Interviewer: The target is an RNA methyltransferase from Desertihabitans.

Target sequence: MEELEDRVRATLAGHEDVREVRMFGYRCFMVGEKLRVGVGGAGGLLVRTGPERYQEALGWPGARPALMKDRPMPGWVDVDAATLGTVEALRRWVGLSLEQ

Starting nanobody, numbered sequentially along its chain like the target: EVQLQASGGGLVQAGGSLRLSCAASGRTSSIYVVAWFRQAPGKEREFVTAIKWSDGETSYTDSVKGRFTISRDNAKNTVYLEMNSLKPEDTAVYYCATVLRGFPGGVLESKYYKYWGQGTQVTVSS

In silico complex, binder last:
């Protein structure tokens, strides 16, 4: 079974206007022409939190600031694959990304 | 500062081909990515394809993969979009844009792009 990519796809199956893009080592999932989540080659999940929920999201299990050239990108978190093993965990992160 | 000049649009029948050009001038050595976006009437501007300036790595939205090819002519600082097997759904105004700094996911959204070319209309009739 293809793992995180397929699970994200399944979690988003009820949404209209989902587009997928392969971007430089990520499988990116866009809803409403906004990048919501991306699955990286290392198996972690890049998640859009937006500025308002960024600090909250950093407190969730497995979350770390997403980095651009070693600098944090406020409004984006990276989530460790090890914390995404359940449907509930994944749905929680994907759901957060959709609220933005 | 980077200036972009897009050209090459036109009217073509379904199944046909067009080639768009995006000529870059100014501080072209600082470019991270050049991308093409398109906007159909009543729709938001959407990502189509991009090329990373440093190594030529490309990305495509799934609906154009296999039909569109982005490329770069290093000597002319020009990016091309070869569009084949065109469909009526490809009808849109096409924009090239560039960003000097970004993370891979960020290049998918138009708001992260600082420099934009003029739009060029592509119309695909059935």
């Amino acid at each position: 079974m293809e793992e995180l990519e397929d699970r994200v796809r399944a979690t988003l199956a009820g949404h209209e206007d989902v587009r997928e893009v392969r971007m430089f080592g990520y499988r990116c999932f866009m809803v409403g022409e906004k990048l919501r989540v991306g699955v990286g080659g290392a198996g972690g999940l890049l998640v859009r939190t937006g500025p308002e929920r960024y600090q909250e999201a950093l407190g969730w299990p497995g979350a770390r600031p997403a980095l651009m050239k070693d600098r944090p990108m406020p409004g984006w978190v990276d989530v460790d694959a090890a914390t995404l093993g359940t449907v509930e965990a994944l749905r929680r992160w994907v759901g957060l990304s959709l609220e933005q | 500062e980077v200036q972009l000049q897009a050209s090459g649009g036109g009217l073509v029948q379904a199944g046909g081909s067009l080639r768009l050009s995006c000529a870059a001038s100014g501080r072209t050595s600082s470019i991270y990515v050049v991308a093409w976006f398109r906007q159909a009437p009543g729709k938001e501007r959407e990502f189509v394809t991009a090329i990373k300036w440093s190594d030529g790595e490309t990305s495509y939205t799934d609906s154009v993969k296999g039909r569109f090819t982005i490329s770069r002519d290093n000597a002319k600082n020009t990016v091309y979009l070869e569009m084949n097997s065109l469909k009526p759904e490809d009808t849109a105004v096409y924009y090239c844009a560039t960003v000097l700094r970004g993370f891979p996911g960020g290049v998918l959204e138009s708001k992260y792009y600082k420099y934009w070319g003029q739009g060029t209309q592509v119309t695909v009739s059935s």

Designer: All structures and binding outcomes here are computed predictions, not measurements.

Interviewer: Suppose someone swaps p.Pro104Ile into the binder. Is that an upgrade for binding?

Designer: No, the prediction is more of a wash. In the binder's CDR3 loop, proline rests against target Phe24 and Tyr26. Isoleucine keeps both and adds Met23 without a clear benefit, so the starting design remains the running best.

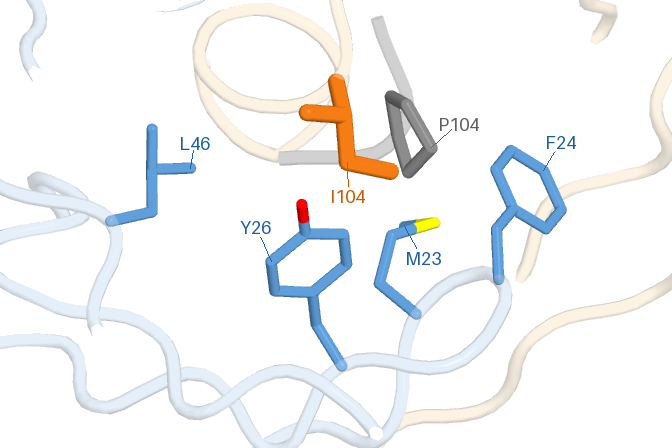
The p.Pro104Ile swap beside target Met23, Phe24 and Tyr26, with the old side chain gray, the new one orange and target residues blue. Dashes in these pictures mark polar contacts in a single prediction; the description keeps to bonds found in a majority of the models.

Interviewer: Rate p.Ser59Asp/p.Arg101Ile/p.Glu109Asp as a modification.

Designer: Very harmful to predicted binding. Binder Ser59, in CDR2, hydrogen-bonds to the backbone of target Arg22. In CDR3, Glu109 forms a salt bridge with target Arg48, while Arg101 only grazes target Met68. The variant has no reliable placement, and no single swap can be blamed.

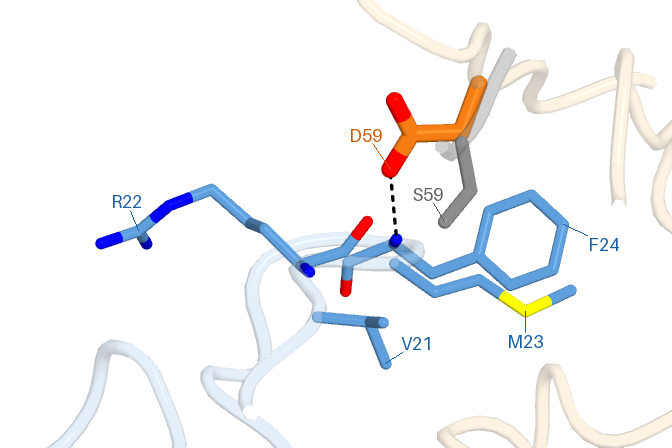
The p.Ser59Asp swap near target Arg22 and Met23.

Interviewer: Pick the word for binding with p.Leu108Trp: stronger or weaker?

Designer: Much weaker, as modelled. This CDR3 leucine nestles among target Val21, Met23, Cys28, Met30 and Leu35. Tryptophan is probably too bulky for that hydrophobic patch, and no dependable complex emerges.

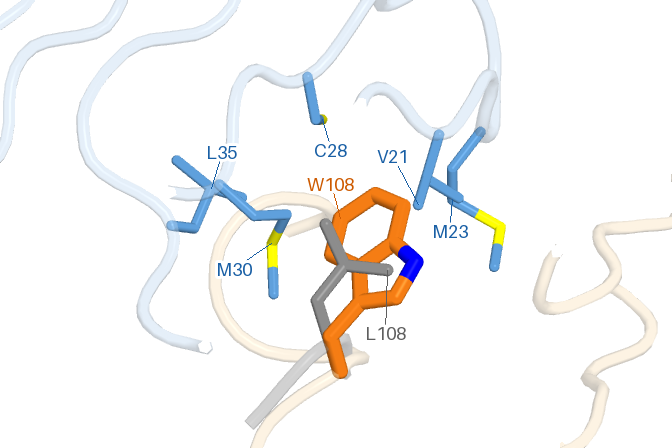
The p.Leu108Trp swap among target Val21, Met23, Cys28, Met30 and Leu35.

Interviewer: Would p.Ser59Met be an upgrade?

Designer: No, a large predicted downgrade, with the binding position left uncertain. Serine lies against target Met23 while bonding to the Arg22 backbone. Methionine lacks the hydroxyl and may be too long to sit so near that strand.

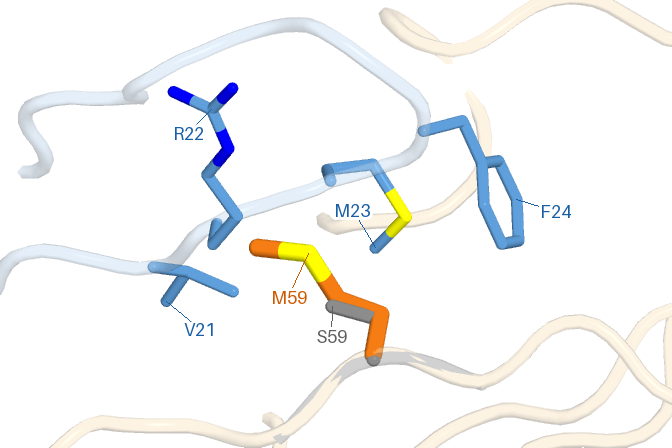
The p.Ser59Met swap overlaid on the earlier pose, near target Arg22 and Met23.

Interviewer: How do you rate p.Tyr32Ile/p.Phe103Asn/p.Pro104Gly?

Designer: Very harmful, the prediction says, with no convincing fit. Binder Tyr32, in CDR1, only brushes target Phe24, but binder Phe103 meets target Leu46, Met73 and Trp76. Losing that ring could cost hydrophobic contact, and glycine in place of proline could loosen the loop, though the effects cannot be separated.

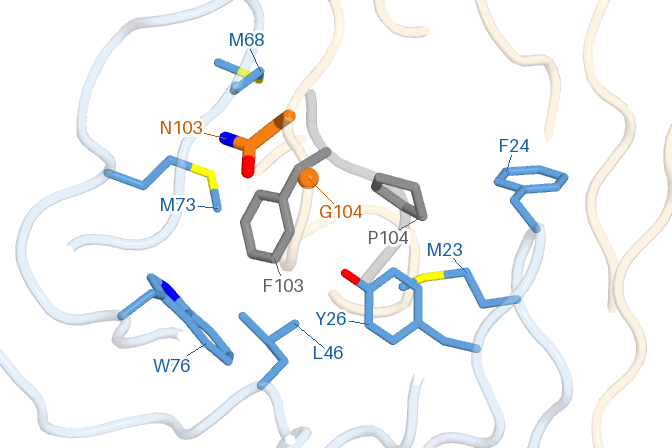
The p.Phe103Asn/p.Pro104Gly swaps near target Phe24, Tyr26, Leu46, Met73 and Trp76.

Interviewer: Stronger or weaker with p.Gly105Glu?

Designer: Stronger, by prediction. This CDR3 glycine hardly reaches target Met23 and Leu35, whereas glutamate lies against target Trp76. Binder Glu46 and Val107 also gain packing with target Arg19 and Phe24, respectively. The added side chain plausibly fills unused space, and this variant becomes the running best.

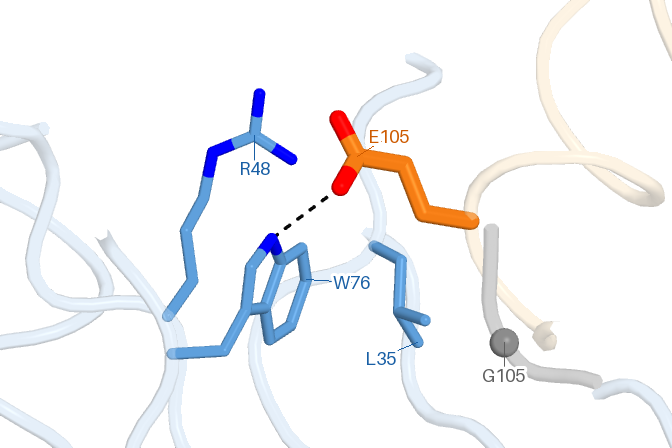
The p.Gly105Glu swap beside target Leu35, Arg48 and Trp76.

Interviewer: Suppose the next step brings p.Glu57Val/p.Phe103Leu/p.Leu108Arg. An upgrade?

Designer: No, a steep computed downgrade, without a trustworthy arrangement. Beforehand, CDR2's Glu57 leans on target Phe24, and binder Phe103 on target Met68 and Met73. Burying arginine's charge in the hydrophobic site of binder Leu108 is a plausible problem, but the other swaps may contribute.

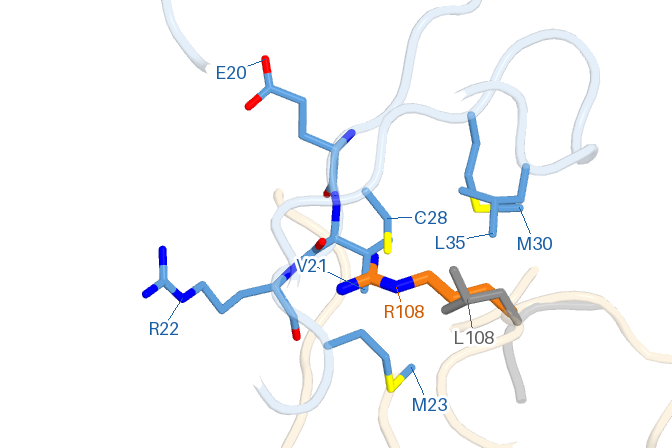
The p.Leu108Arg swap overlaid on the earlier pose, among target Val21, Met23, Cys28, Met30 and Leu35.

Interviewer: Rate p.Glu109Ser for binding.

Designer: Strongly harmful in the prediction. Glutamate touches target Lys34, hydrogen-bonds to the Leu35 backbone and pairs with Arg48. Serine is uncharged and probably too short to span those partners, and the variant cannot be placed with confidence.

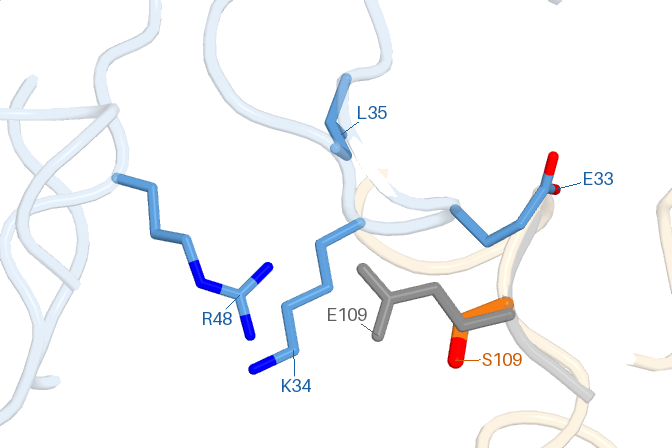
The p.Glu109Ser swap overlaid on the earlier pose, beside target Lys34, Leu35 and Arg48.

Interviewer: Which word fits p.Glu109Pro, stronger or weaker?

Designer: Far weaker predicted binding, again with no settled complex. Proline offers neither the charge for target Arg48 nor a side-chain hydrogen bond. It also constrains the backbone, but the serine result suggests that losing glutamate's interactions is enough.

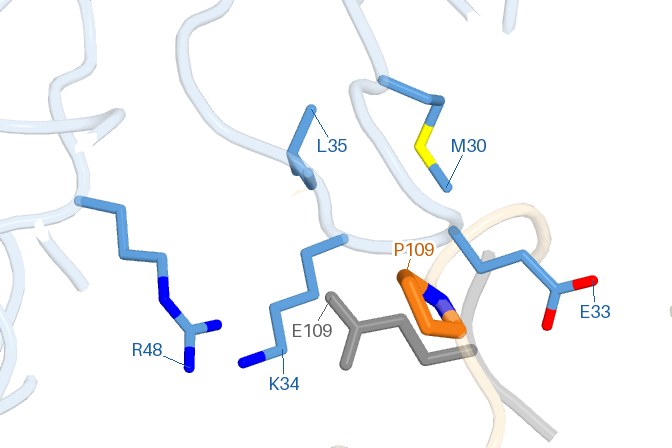
The p.Glu109Pro swap beside target Lys34, Leu35 and Arg48.

Interviewer: Would swapping in p.Arg101Met be an upgrade?

Designer: No, a modelled downgrade. Neither residue holds a steady contact with the target, yet binder Val107 loses touch with target Phe24. The effect may be indirect, through the shape of CDR3. The running best still carries only p.Gly105Glu.

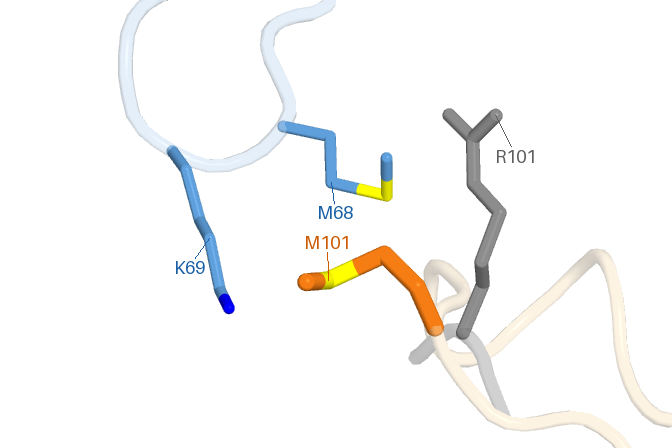
The p.Arg101Met swap near target Met68 and Lys69.

Interviewer: What is your rating of p.Gly102Arg?

Designer: Beneficial, according to the prediction. This CDR3 glycine skims target Met68, while arginine sits near target Lys69, a like-charge pairing that does not explain a gain. Elsewhere, binder Glu44 meets target Glu33, and binder Tyr60 makes a backbone-to-backbone hydrogen bond with target Arg22, so the nanobody may seat differently. The swap joins the running best.

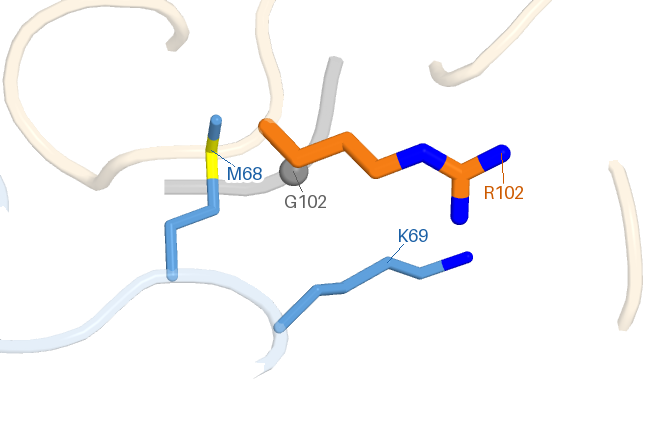
The p.Gly102Arg swap near target Met68 and Lys69.

Interviewer: Stronger or weaker for p.Val99Leu/p.Arg101Glu/p.Pro104Ile?

Designer: Much weaker, as computed. In CDR3, position 99 makes no lasting target contact either way, and 101 trades a faint touch on target Met73 for one on Met68. Position 104 shifts from target Met23 and Leu46 to Met23, Phe24 and Tyr26. Binder Glu105 gains target Leu46, but binder Glu44 and Ser59 lose their packing with target Glu33 and Met23. These shifts do not clearly explain so large a drop.

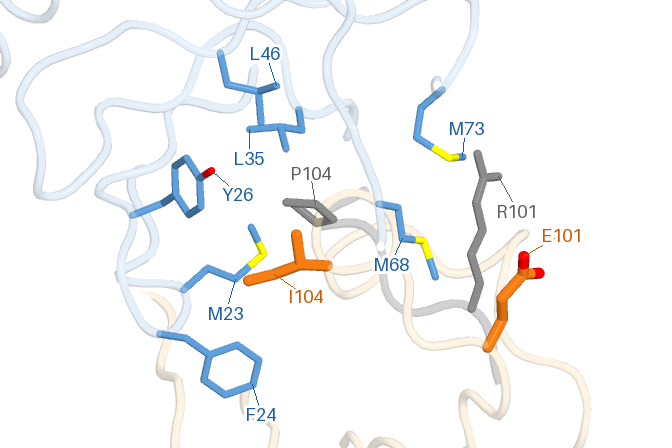
The p.Arg101Glu/p.Pro104Ile swaps near target Met23, Phe24, Tyr26 and Met68.

Interviewer: Suppose p.Val99Leu comes alone. Is it an upgrade?

Designer: No, a predicted downgrade. Neither side chain engages the target steadily. Binder Glu105 gains target Met73, but binder Glu44, Thr61 and Leu108 lose contacts with target Glu33, the Glu20 backbone and Leu35, respectively. The larger residue may disturb the base of CDR3, and valine stays.

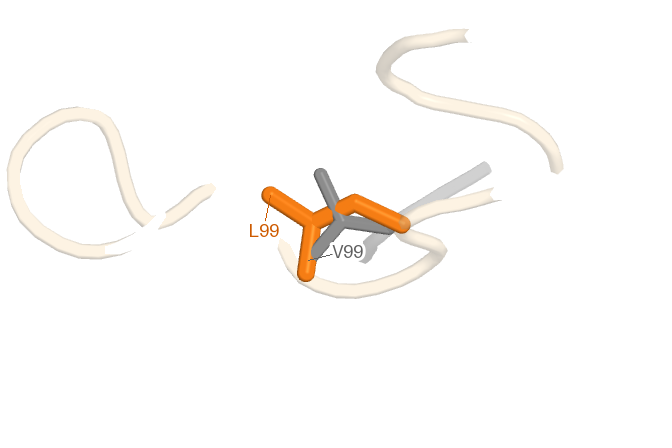
The p.Val99Leu swap, with no target residue close enough to draw.

Interviewer: Rate p.Glu57Val/p.Thr58Trp/p.Ser59Tyr.

Designer: Very harmful to expected binding, leaving the placement unresolved. All three original CDR2 residues touch target Phe24, Thr58 only lightly, and Ser59 also bonds to the backbone of target Arg22. Large rings could crowd this strand, which fits the methionine result at 59, although this step isolates nothing.

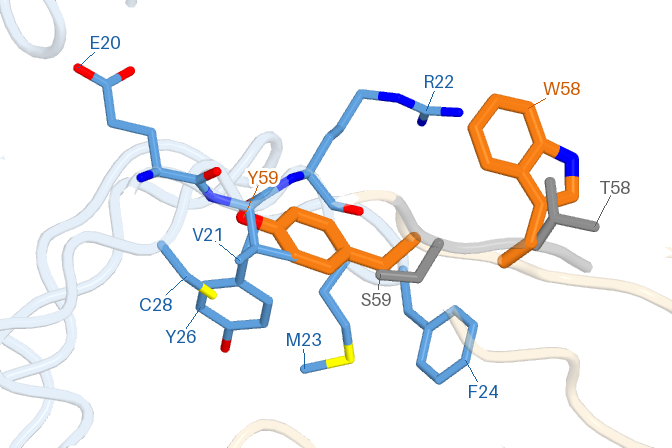
The p.Thr58Trp/p.Ser59Tyr swaps overlaid on the earlier pose, near target Arg22, Met23 and Phe24.

Interviewer: Pick a word for p.Ile31Arg/p.Arg101Glu/p.Pro104Ile: stronger or weaker?

Designer: Stronger in the prediction, and all three enter the running best. Binder Ile104 covers target Met23, Phe24, Tyr26 and Cys28, where proline meets Met23 and Leu46. Binder Glu101 just brushes target Met68, and position 31, in CDR1, has no stable target contact before or after. Binder Phe47 gains target Met23, while binder Val33 loses target Phe24.

The same swaps at 101 and 104 fare much worse alongside p.Val99Leu, so context matters, and none of these three can take the credit alone.

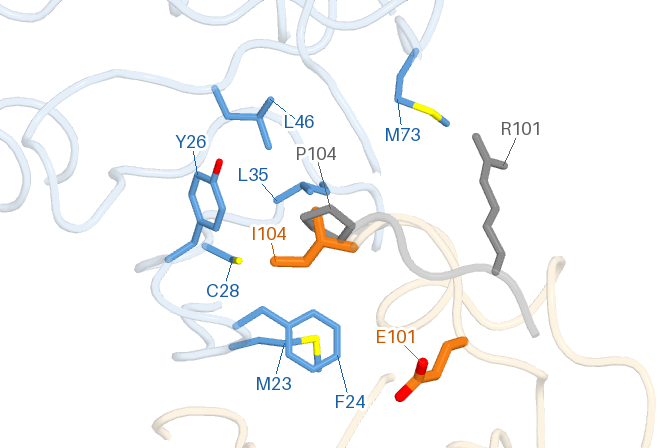
The p.Arg101Glu/p.Pro104Ile swaps near target Met23, Phe24, Tyr26 and Cys28.

Interviewer: Would p.Phe103Ile/p.Val107Met/p.Tyr112Asp be an upgrade?

Designer: No, a computed downgrade, so these CDR3 swaps are dropped. Binder Phe103 reaches target Leu46, Met68, Met73 and Trp76, while isoleucine retains only Met73. Methionine at 107 keeps valine's partners, target Met23 and Phe24, and 112 has no consistent contact either way. Binder Ser59 gains target Phe24, but binder Ile104 loses target Cys28. The missing ring is a plausible cause, though not an isolated one.

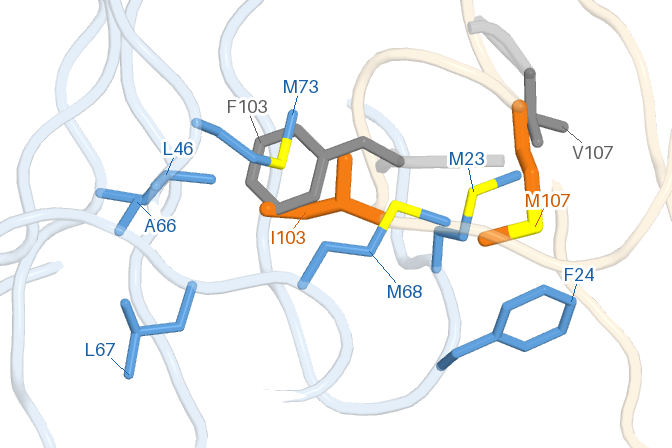
The p.Phe103Ile/p.Val107Met swaps near target Met23, Phe24, Leu46, Met68 and Met73.

Interviewer: Which design is best overall?

Designer: The one carrying p.Ile31Arg/p.Arg101Glu/p.Gly102Arg/p.Pro104Ile/p.Gly105Glu. Its predicted binding is far better than the starting design's, and its interface is modelled with confidence.

Final sequence: EVQLQASGGGLVQAGGSLRLSCAASGRTSSRYVVAWFRQAPGKEREFVTAIKWSDGETSYTDSVKGRFTISRDNAKNTVYLEMNSLKPEDTAVYYCATVLERFIEGVLESKYYKYWGQGTQVTVSS

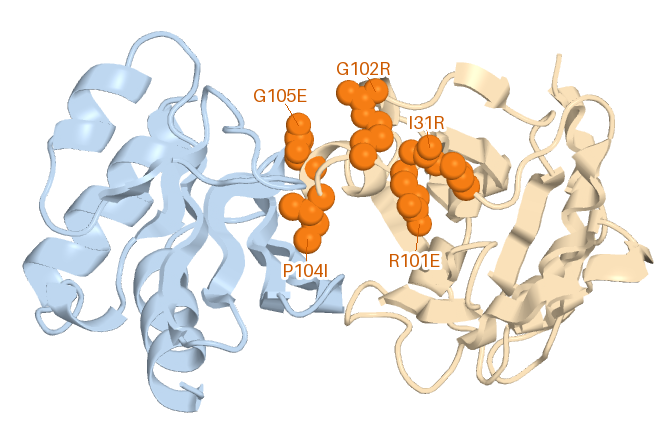
The whole final complex, with the target pale blue, the binder pale orange and side chains that differ from the start as orange spheres.

Interviewer: What does this target want from a binder?

Designer: The predictions favor hydrophobic CDR3 side chains across the target's methionine-rich face. That means leucine at 108 for the patch around target Cys28 and Met30, probably phenylalanine at 103 for target Met73 and Trp76, and Ile104 and Val107 over target Met23 and Phe24. They also favor glutamate at 105 against target Trp76, and at 109 for target Arg48 and the Leu35 backbone.

Outside CDR3, they favor a small serine at 59, with binder Lys52 and Glu57 resting on target Phe24. The framework carries contacts too: Phe47 covers target Val21 and Met23, while Glu46 and Asp62 form salt bridges with target Arg19 and Arg27.

They argue against extra bulk at binder positions 59, 99 and 108, and against removing Glu109. Positions with little direct contact, such as 101 and 102, still shift predicted binding, so swaps there are best judged together with their neighbours.